# Reading a minibinder's interface with an MpsC domain

The surface our binder covers is mostly helical, a stretch of leucines and isoleucines bordered by glutamates. It belongs to the Na+-translocating membrane potential-generating system MpsC domain-containing protein of Thermoanaerobacteraceae. Every structure here is a computed model of target and binder together, and every outcome is a prediction rather than a measurement.

The target: MKGMLESKINEEMIKITKEAIGRGAEAAKTRICEDMIIVRLSKSLTHEERQIISTAEGKRLVKELRQLLDEILKPKFTEMIMRLTGCQVVGIYRDINPEKGEYVYLFILDKNLEEDLKSR

The starting minibinder, 79 residues long: HRPLSEEEVLRIFARQALRQARNAYRNGDSDEETEERFVRLFRRLKAADPELFRLLKRELEQMPPNNPWIRAIFDRVEE

Predicted starting complex, target first:
Amino acid sequence: MKGMLESKINEEMIKITKEAIGRGAEAAKTRICEDMIIVRLSKSLTHEERQIISTAEGKRLVKELRQLLDEILKPKFTEMIMRLTGCQVVGIYRDINPEKGEYVYLFILDKNLEEDLKSR
Amino acid sequence: HRPLSEEEVLRIFARQALRQARNAYRNGDSDEETEERFVRLFRRLKAADPELFRLLKRELEQMPPNNPWIRAIFDRVEE
Repeated sequence: MKGMLESKINEEMIKITKEAIGRGAEAAKTRICEDMIIVRLSKSLTHEERQIISTAEGKRLVKELRQLLDEILKPKFTEMIMRLTGCQVVGIYRDINPEKGEYVYLFILDKNLEEDLKSR
Repeated sequence: HRPLSEEEVLRIFARQALRQARNAYRNGDSDEETEERFVRLFRRLKAADPELFRLLKRELEQMPPNNPWIRAIFDRVEE
């Protein structure tokens, strides 16, 4: 039950990213733990980003654009989490490492989803 | 491989940024908040390299179909 939901969240994160910004994440790994959902995304640098990431200015610019795109993605991810889990999202924490193409999302839920899934 | 000049870095970034603005329009993500974020981004590009901004605007005008949302963004950048 939990593992199937984690896999579905992985699929939706990749799909939403592809639809919204034209290129899907290469991998998503989801863990449901208590009232939290932790998602790690791997979004490789685009060809253009790879050309400039080695410079300080290029790194700053890439991070800025990816932060802008993340603001587009955030409500889409949040809606998907609420839809798949039946929980409300009461908090979200994010961090990105554009140089490594790594994103971490932590969704805080209004209930203990992990325990709730055991009773289903 | 020689180091990229600042001008080359800005050109490469601008191409990516323009592609993402086109994606946002195509996907119905062209809301007011997103527009404001792109306006700020392109204002920074114009301030850093006014000639690059003029080239981007020319490229935009030459690409059919014309994207009215990106054109509006560029108009706001020039205000």

All mutations are in the binder. Each variant is made from the parent sequence, meaning the best design so far, and its mutations are carried forward only if it improves on that parent.

## The second helix and the ends of the interface

Q: Arg37 lies against target Leu68 and forms a salt bridge with target Glu71, while Arg44 bridges to target Glu64, near target Arg60. Is complex formation favoured or disfavoured by Arg37→Lys with Arg44→Lys?

A: Strongly disfavoured, in a prediction that cannot place the binder reliably. Charge is conserved, so arginine's reach or shape may matter at one or both sites.

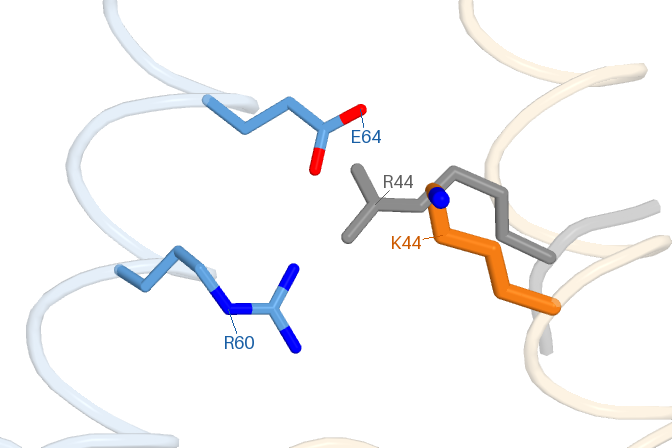
Arg44→Lys overlaid on the parent's pose near target Arg60 and Glu64, with the old side chain gray, the new one orange and target residues blue. The close-ups each come from a single predicted structure, whose polar contacts are dashed; some don't hold up in repeat predictions, and the text doesn't count them.

Q: Leu4 rests on target Gln51 and Ile52, and Thr34 on target Ile72. Do Leu4→His and Thr34→Trp strengthen the binder's hold?

A: No, predicted binding gets much weaker, and no dependable arrangement emerges. Histidine may be too polar for its patch, or tryptophan too bulky.

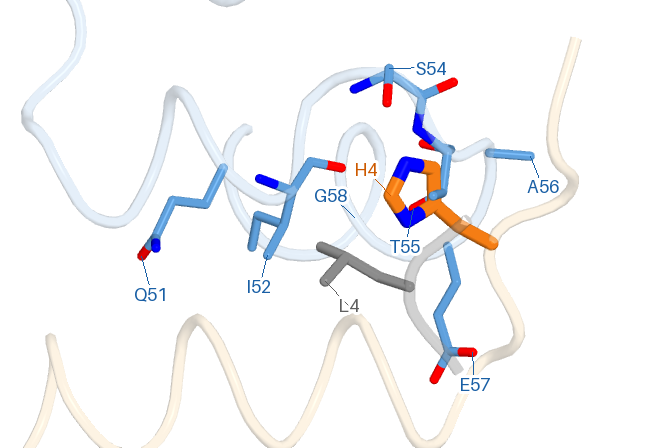
Leu4→His overlaid on the parent's pose near target Gln51 and Ile52.

Q: Glu6 sits near the like-charged target Glu57, and Thr34 touches target Ile72. Do Glu6→Gln and Thr34→Ile hurt binding?

A: No, they are predicted to help, and this variant becomes the parent sequence. Gln6 makes no lasting contact, Ile34 meets target Glu71 and Ile72, and binder Gln16 gains a hydrogen bond to target Thr46. Less repulsion, better hydrophobic packing or both could outweigh the hydrogen bonds that binder Gln20 and Asn27 lose to the target backbone.

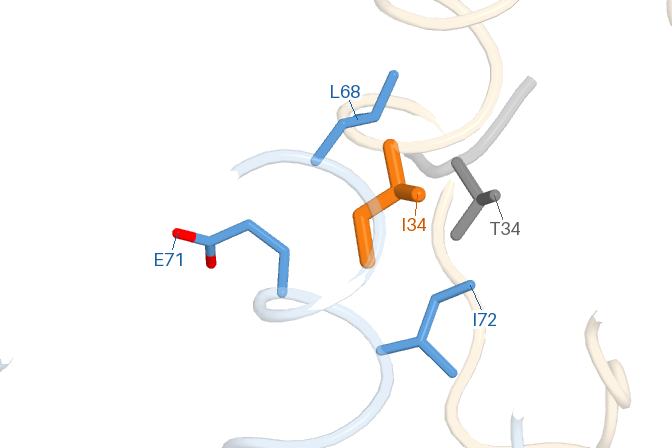
Thr34→Ile beside target Leu68, Glu71 and Ile72.

## The first helix and the loop beyond it

Q: Gln16 hydrogen-bonds to target Thr46, Gln20 does so to target Glu49, and Leu41 grazes target Leu68. Do Gln16→Thr, Gln20→Ser and Leu41→Val favour or disfavour the complex?

A: They heavily disfavour it in the model, leaving the binder's position uncertain. All three side chains get shorter and may no longer reach their partners.

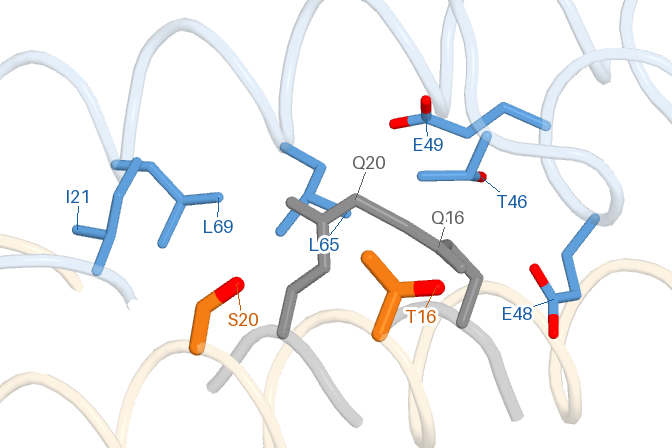
Gln16→Thr and Gln20→Ser near target Thr46, Glu48 and Glu49.

Q: Ala17 brushes target Leu65, Arg44 pairs with target Glu64, and Phe74 has no regular target partner. Do Ala17→Leu, Arg44→Ser and Phe74→Leu tighten the hold?

A: No, computed binding is far weaker. The binder shifts, with Leu17 against target Leu65 and Ser44 hydrogen-bonded to target Glu64. Added bulk or the lost salt bridge could be responsible, as could an effect of Leu74 on the fold.

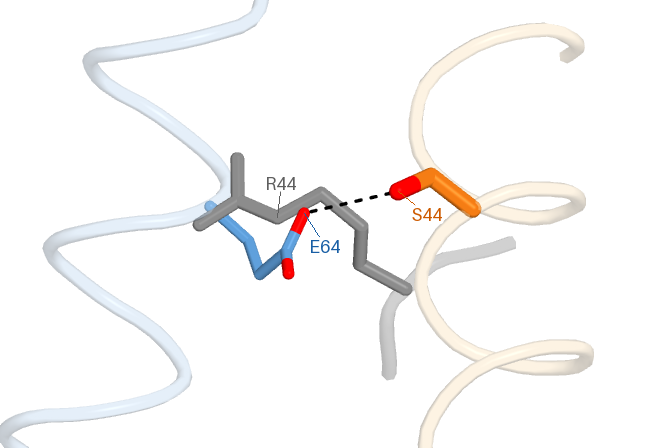
Arg44→Ser beside target Glu64, with the parent overlaid on the new pose.

Q: Ala24 nestles against target Ile21, while Leu52 makes no consistent target contact. Does binding suffer with Ala24→Thr and Leu52→Ala?

A: Yes, it is predicted to suffer badly. Thr24 only skims the target, and binder Gln20 leaves target Leu65 and bonds to the backbone of target Ile21. Threonine may fit the loop poorly, or trimming Leu52 may loosen the binder itself.

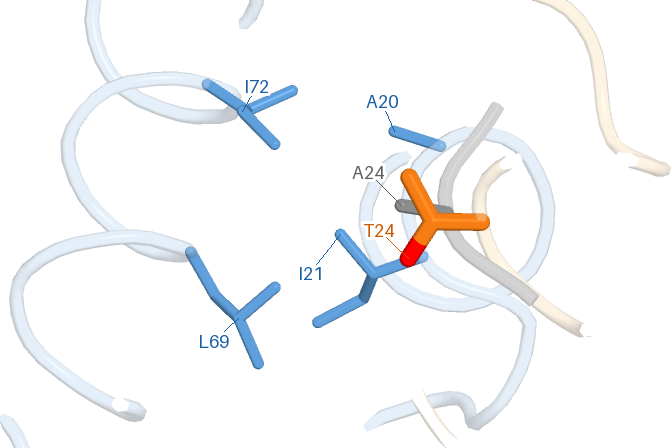
Ala24→Thr among target Ala20, Ile21, Leu69 and Ile72.

Q: Arg19 forms a salt bridge with target Glu48, Tyr25 meets target Ala20 through packing and a backbone hydrogen bond, and Asp29 just reaches target Lys76. Is association favoured or disfavoured by Arg19→Leu, Tyr25→Ala and Asp29→Ser?

A: Sharply disfavoured, by a calculation that finds no trustworthy placement. Removing complementary charges and an aromatic ring together probably takes away too much.

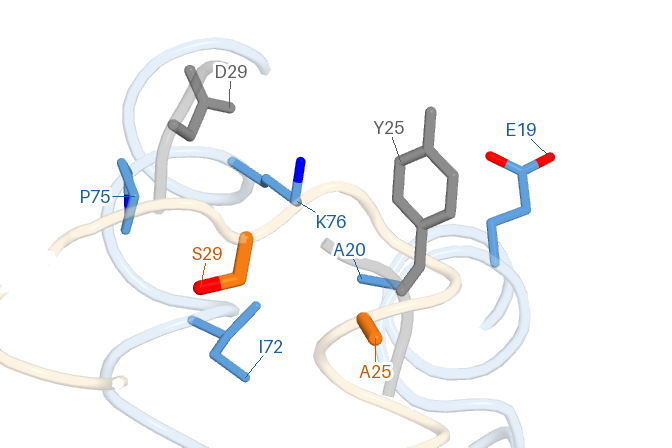
Tyr25→Ala and Asp29→Ser overlaid on the parent's pose near target Ala20, Ile72 and Lys76.

Q: Gln16 bonds to target Thr46 and touches target Glu48, Arg37 lies on target Leu68, and Arg54 has no stable target contact. Do Gln16→Ala, Arg37→Lys and Arg54→Ala strengthen binding?

A: Yes, predicted binding is much stronger, and all three enter the parent sequence. Ala16 still touches target Glu48, Lys37 keeps target Leu68, and binder Arg44 is no longer close to target Arg60. Alanine may let the helix settle more comfortably, but the contacts do not clearly explain the gain, and no single mutation can take the credit.

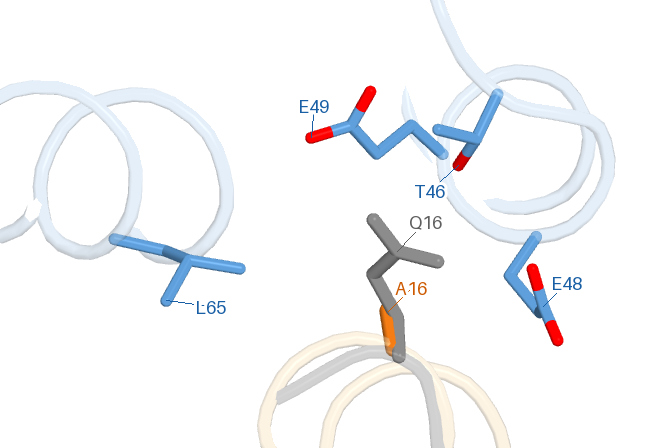
Gln16→Ala near target Thr46, Glu48, Glu49 and Leu65.

Q: Ala24 now lightly touches target Ala20, Ile21, Leu69 and Ile72, while Glu61 lacks a target partner. Do Ala24→Thr and Glu61→Leu harm binding?

A: Yes, the expected harm is large, and the binder finds no convincing position. Threonine is again a suspect, though replacing a charge with leucine could also disturb the binder.

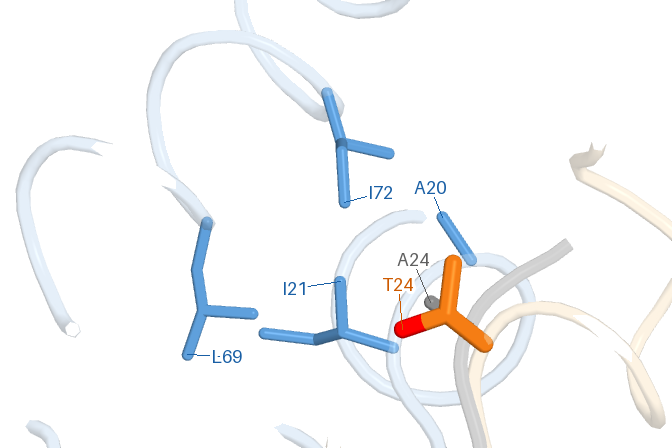
Ala24→Thr near target Ala20, Ile21, Leu69 and Ile72.

Q: Ala24 makes those same light contacts, Arg44 bridges to target Glu64, and Asn66 has no lasting target contact. Is the complex favoured or disfavoured by Ala24→Thr, Arg44→Lys and Asn66→Asp?

A: Greatly disfavoured, the model predicts. Thr24 presses on target Ile21 and Lys44 keeps the bridge, but binder Gln20 trades target Glu49 for the backbone of target Ile21, and binder Tyr25 loses target Ile72. A larger residue 24 may displace its neighbours.

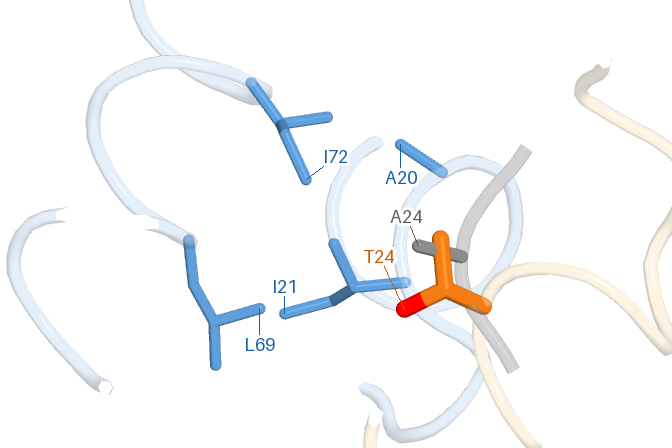
Ala24→Thr with target Ile21, Leu69 and Ile72.

## Around target Ile52

Q: Val9 touches target Ile52, Ala24 grazes target Ile21, and Glu8 has no steady partner on the target. Do Glu8→Asp, Val9→Ile and Ala24→Thr firm up the hold?

A: No, modelled binding weakens greatly. Ile9 extends to target Thr55 and Glu57, yet binder Gln20 and Tyr25 change partners or lose them just as before. That repetition suggests an effect of Thr24, the shared mutation.

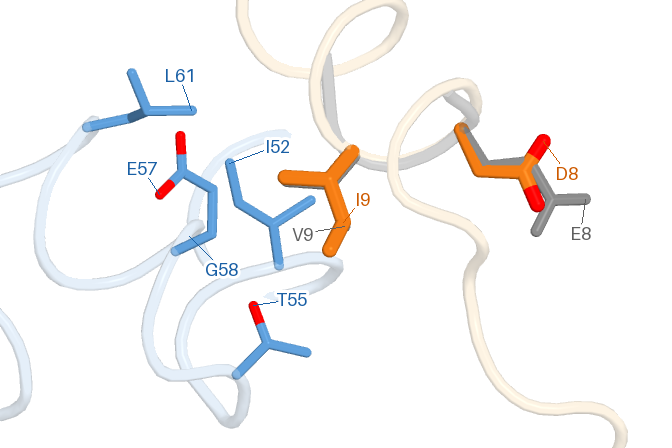
Val9→Ile and Glu8→Asp near target Ile52, Thr55 and Glu57.

Q: With Val9 on target Ile52, Arg44 paired with target Glu64 and binder Leu52 making no regular target contact, do Val9→Ile, Arg44→Lys and Leu52→Ala hurt?

A: Yes, predicted binding drops steeply. Ile9 adds target Thr55, but Lys44 loses the salt bridge and binder Tyr25 leaves target Ile72. Those losses may outweigh the added packing.

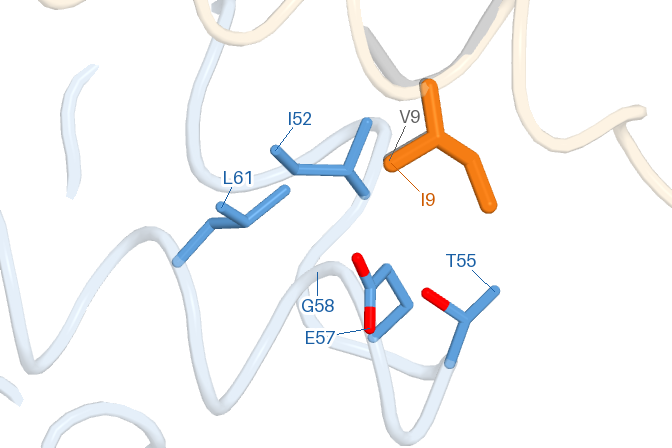
Val9→Ile beside target Ile52, Thr55 and Leu61.

## The target's leucine strip and its borders

Q: Leu4 covers target Ile52, Asn23 skims the target around Ile21, and Phe38 lies across target Leu68 and Leu69. Do Leu4→Lys, Asn23→Thr and Phe38→Tyr favour or disfavour association?

A: They strongly disfavour it in the prediction, which yields no reliable binding geometry. A charge and a hydroxyl arriving at hydrophobic contacts are plausible causes, since both are costly to take out of water.

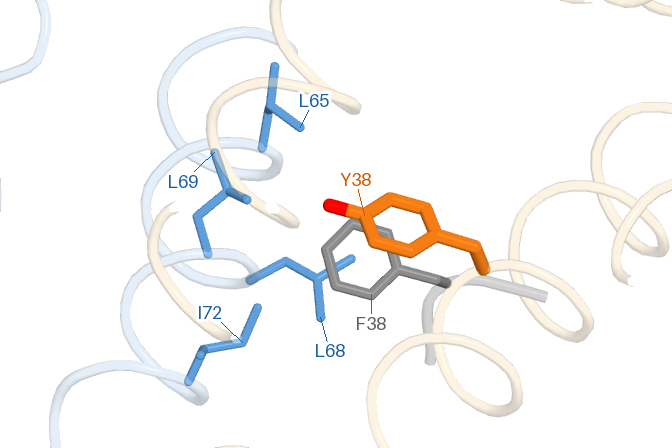
Phe38→Tyr overlaid on the parent's pose near target Leu68 and Leu69.

Q: Ala17 sits against target Leu65, and Arg19 pairs with target Glu48. Is the hold stronger with Ala17→Arg and Arg19→Lys?

A: No, it is computed to be far weaker, with the binder's placement unresolved. A long, charged residue probably fits badly against the leucine, and lysine may also pair less well with the glutamate.

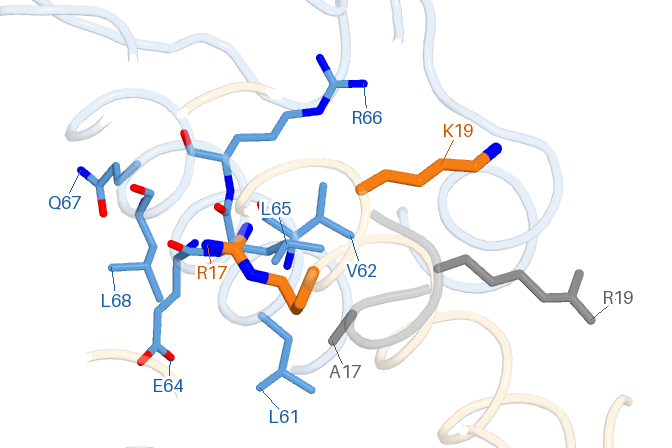
Ala17→Arg and Arg19→Lys overlaid on the parent's pose near target Leu61, Leu65 and Leu68.

Q: Take Val9, on target Ile52, and Arg44, bridged to target Glu64. Do Val9→Ile and Arg44→Lys, with nothing else changed, impair binding?

A: Yes, severely, according to the model. Ile9 adds target Thr55 and Lys44 retains the bridge, so the contacts leave the loss unexplained. Evidently this pair fares badly even without Leu52→Ala or a broken bridge.

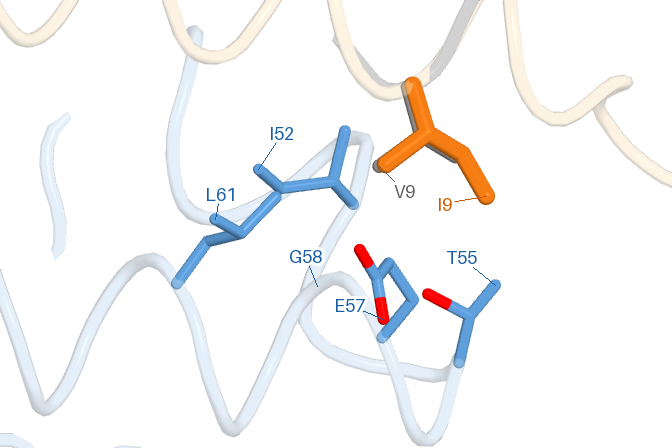
Val9→Ile near target Ile52 and Thr55.

Q: Tyr25 bonds to the backbone of target Ala20 and leans on target Ile72, Asn27 brushes target Glu19, and Lys37 rests on target Leu68. Is complex formation favoured or disfavoured by Tyr25→Met, Asn27→Asp and Lys37→Pro?

A: It is predicted to be heavily disfavoured. Met25 and Asp27 disengage, and although Pro37 touches target Leu68 and Ile72, binder Phe38 loses target Leu68 and binder Asp29 loses target Lys76. Proline, which cannot donate a backbone hydrogen bond, may distort the second helix while the loop loses its grip.

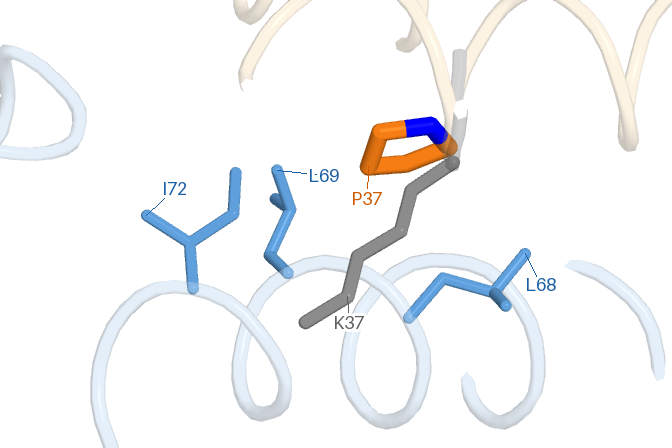
Lys37→Pro near target Leu68, Leu69 and Ile72, with the parent overlaid on the new pose.

Q: Arg19 bridges to target Glu48, Gln20 bonds to target Glu49 and touches target Leu69, and Asn23 grazes target Ile21. Do Arg19→Met, Gln20→Tyr and Asn23→Ser strengthen the hold?

A: No, expected binding is much weaker. Tyr20 packs broadly and hydrogen-bonds to target Glu49 and Arg66, and Ser23 stays in light contact, but Met19 and binder Ala16 both lose target Glu48. The ring's new contacts apparently cannot make up for that.

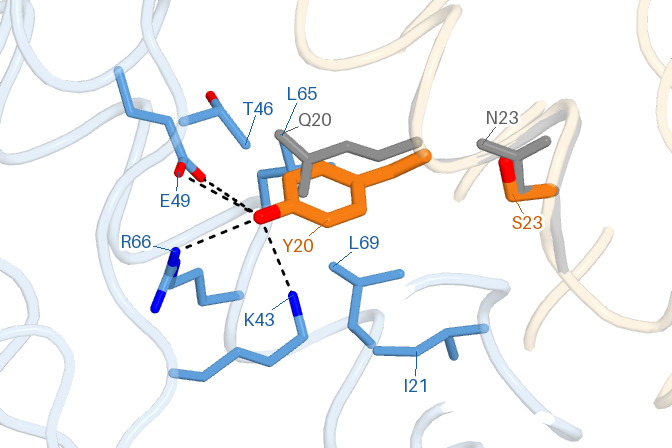
Gln20→Tyr and Asn23→Ser near target Ile21, Glu49, Arg66 and Leu69.

Q: Phe13 sits among target Ile52, Leu61 and Leu65, Ala16 against target Glu48, and Lys37 on target Leu68. Do Phe13→Tyr, Ala16→Leu and Lys37→Arg hurt binding?

A: Yes, the predicted loss is large, and no credible complex emerges. Earlier parents accommodate Arg37, so suspicion falls more on a buried hydroxyl at position 13 or a branched side chain at 16.

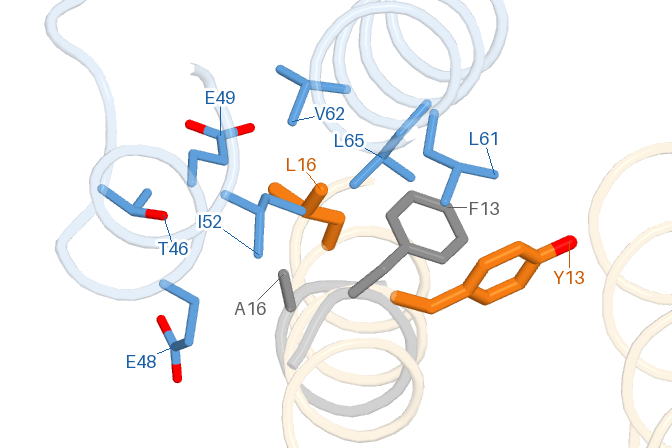
Phe13→Tyr and Ala16→Leu overlaid on the parent's pose near target Glu48, Ile52, Leu61 and Leu65.

Q: Val9 contacts target Ile52, while Ile70 has no persistent target contact. Is the complex favoured or disfavoured by Val9→Ile and Ile70→Leu?

A: Disfavoured in the model, though less than with the other Ile9 variants. Ile9 again reaches target Thr55, Leu70 stays unengaged, and binder Asp29 loses its bridge to target Lys76. That loss may contribute, but neither mutation is tested alone.

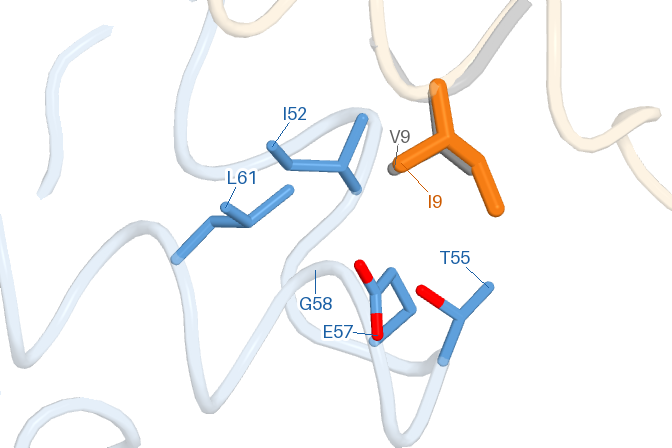
Val9→Ile with target Ile52, Thr55 and Glu57.

## The interface as a whole

The best design carries Glu6→Gln, Gln16→Ala, Thr34→Ile, Arg37→Lys and Arg54→Ala, and is predicted to bind far better than the starting one.

Its sequence: HRPLSQEEVLRIFARAALRQARNAYRNGDSDEEIEEKFVRLFRRLKAADPELFALLKRELEQMPPNNPWIRAIFDRVEE

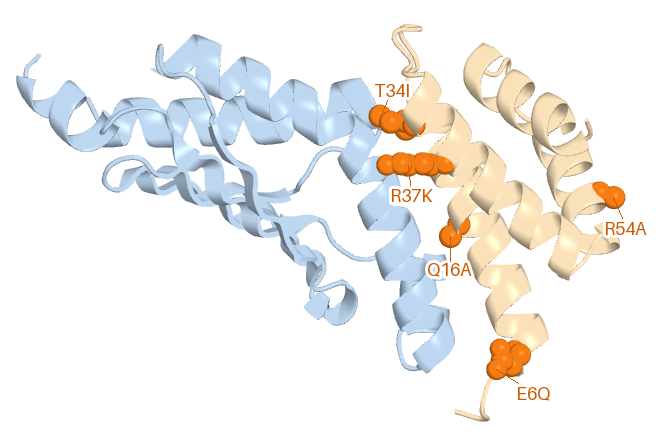
The final complex, with the target pale blue, the binder pale orange and side chains that differ from the start as orange spheres.

What, then, does this target want? The predictions favour a hydrophobic centre. Binder Leu4, Val9, Ile12 and Phe13 gather around target Ile52, while binder Ile34, Phe38, Leu41 and the long side chain of Lys37 together cover target Leu68, Leu69 and Ile72. Small residues seem to suit the positions between these patches, with alanine at binder positions 16, 17 and 24.

Around the rim, the models favour complementary charges: binder Arg19 with target Glu48, binder Arg44 with target Glu64, and binder Asp29 with target Lys76, along with a neutral binder residue 6 near target Glu57. Binder Gln20 supplies a hydrogen bond to target Glu49, and binder Tyr25 ties the loop to target Ala20 and Ile72.

The predictions argue against enlarging binder residues 9, 17 or 24, adding polar groups to the hydrophobic contacts, replacing binder Arg19 or Arg44, even with lysine, and putting proline in the second helix. Because every variant combines mutations, these preferences are inferences. An added contact is no guarantee of better predicted binding, so judge it alongside what the rest of the interface gives up.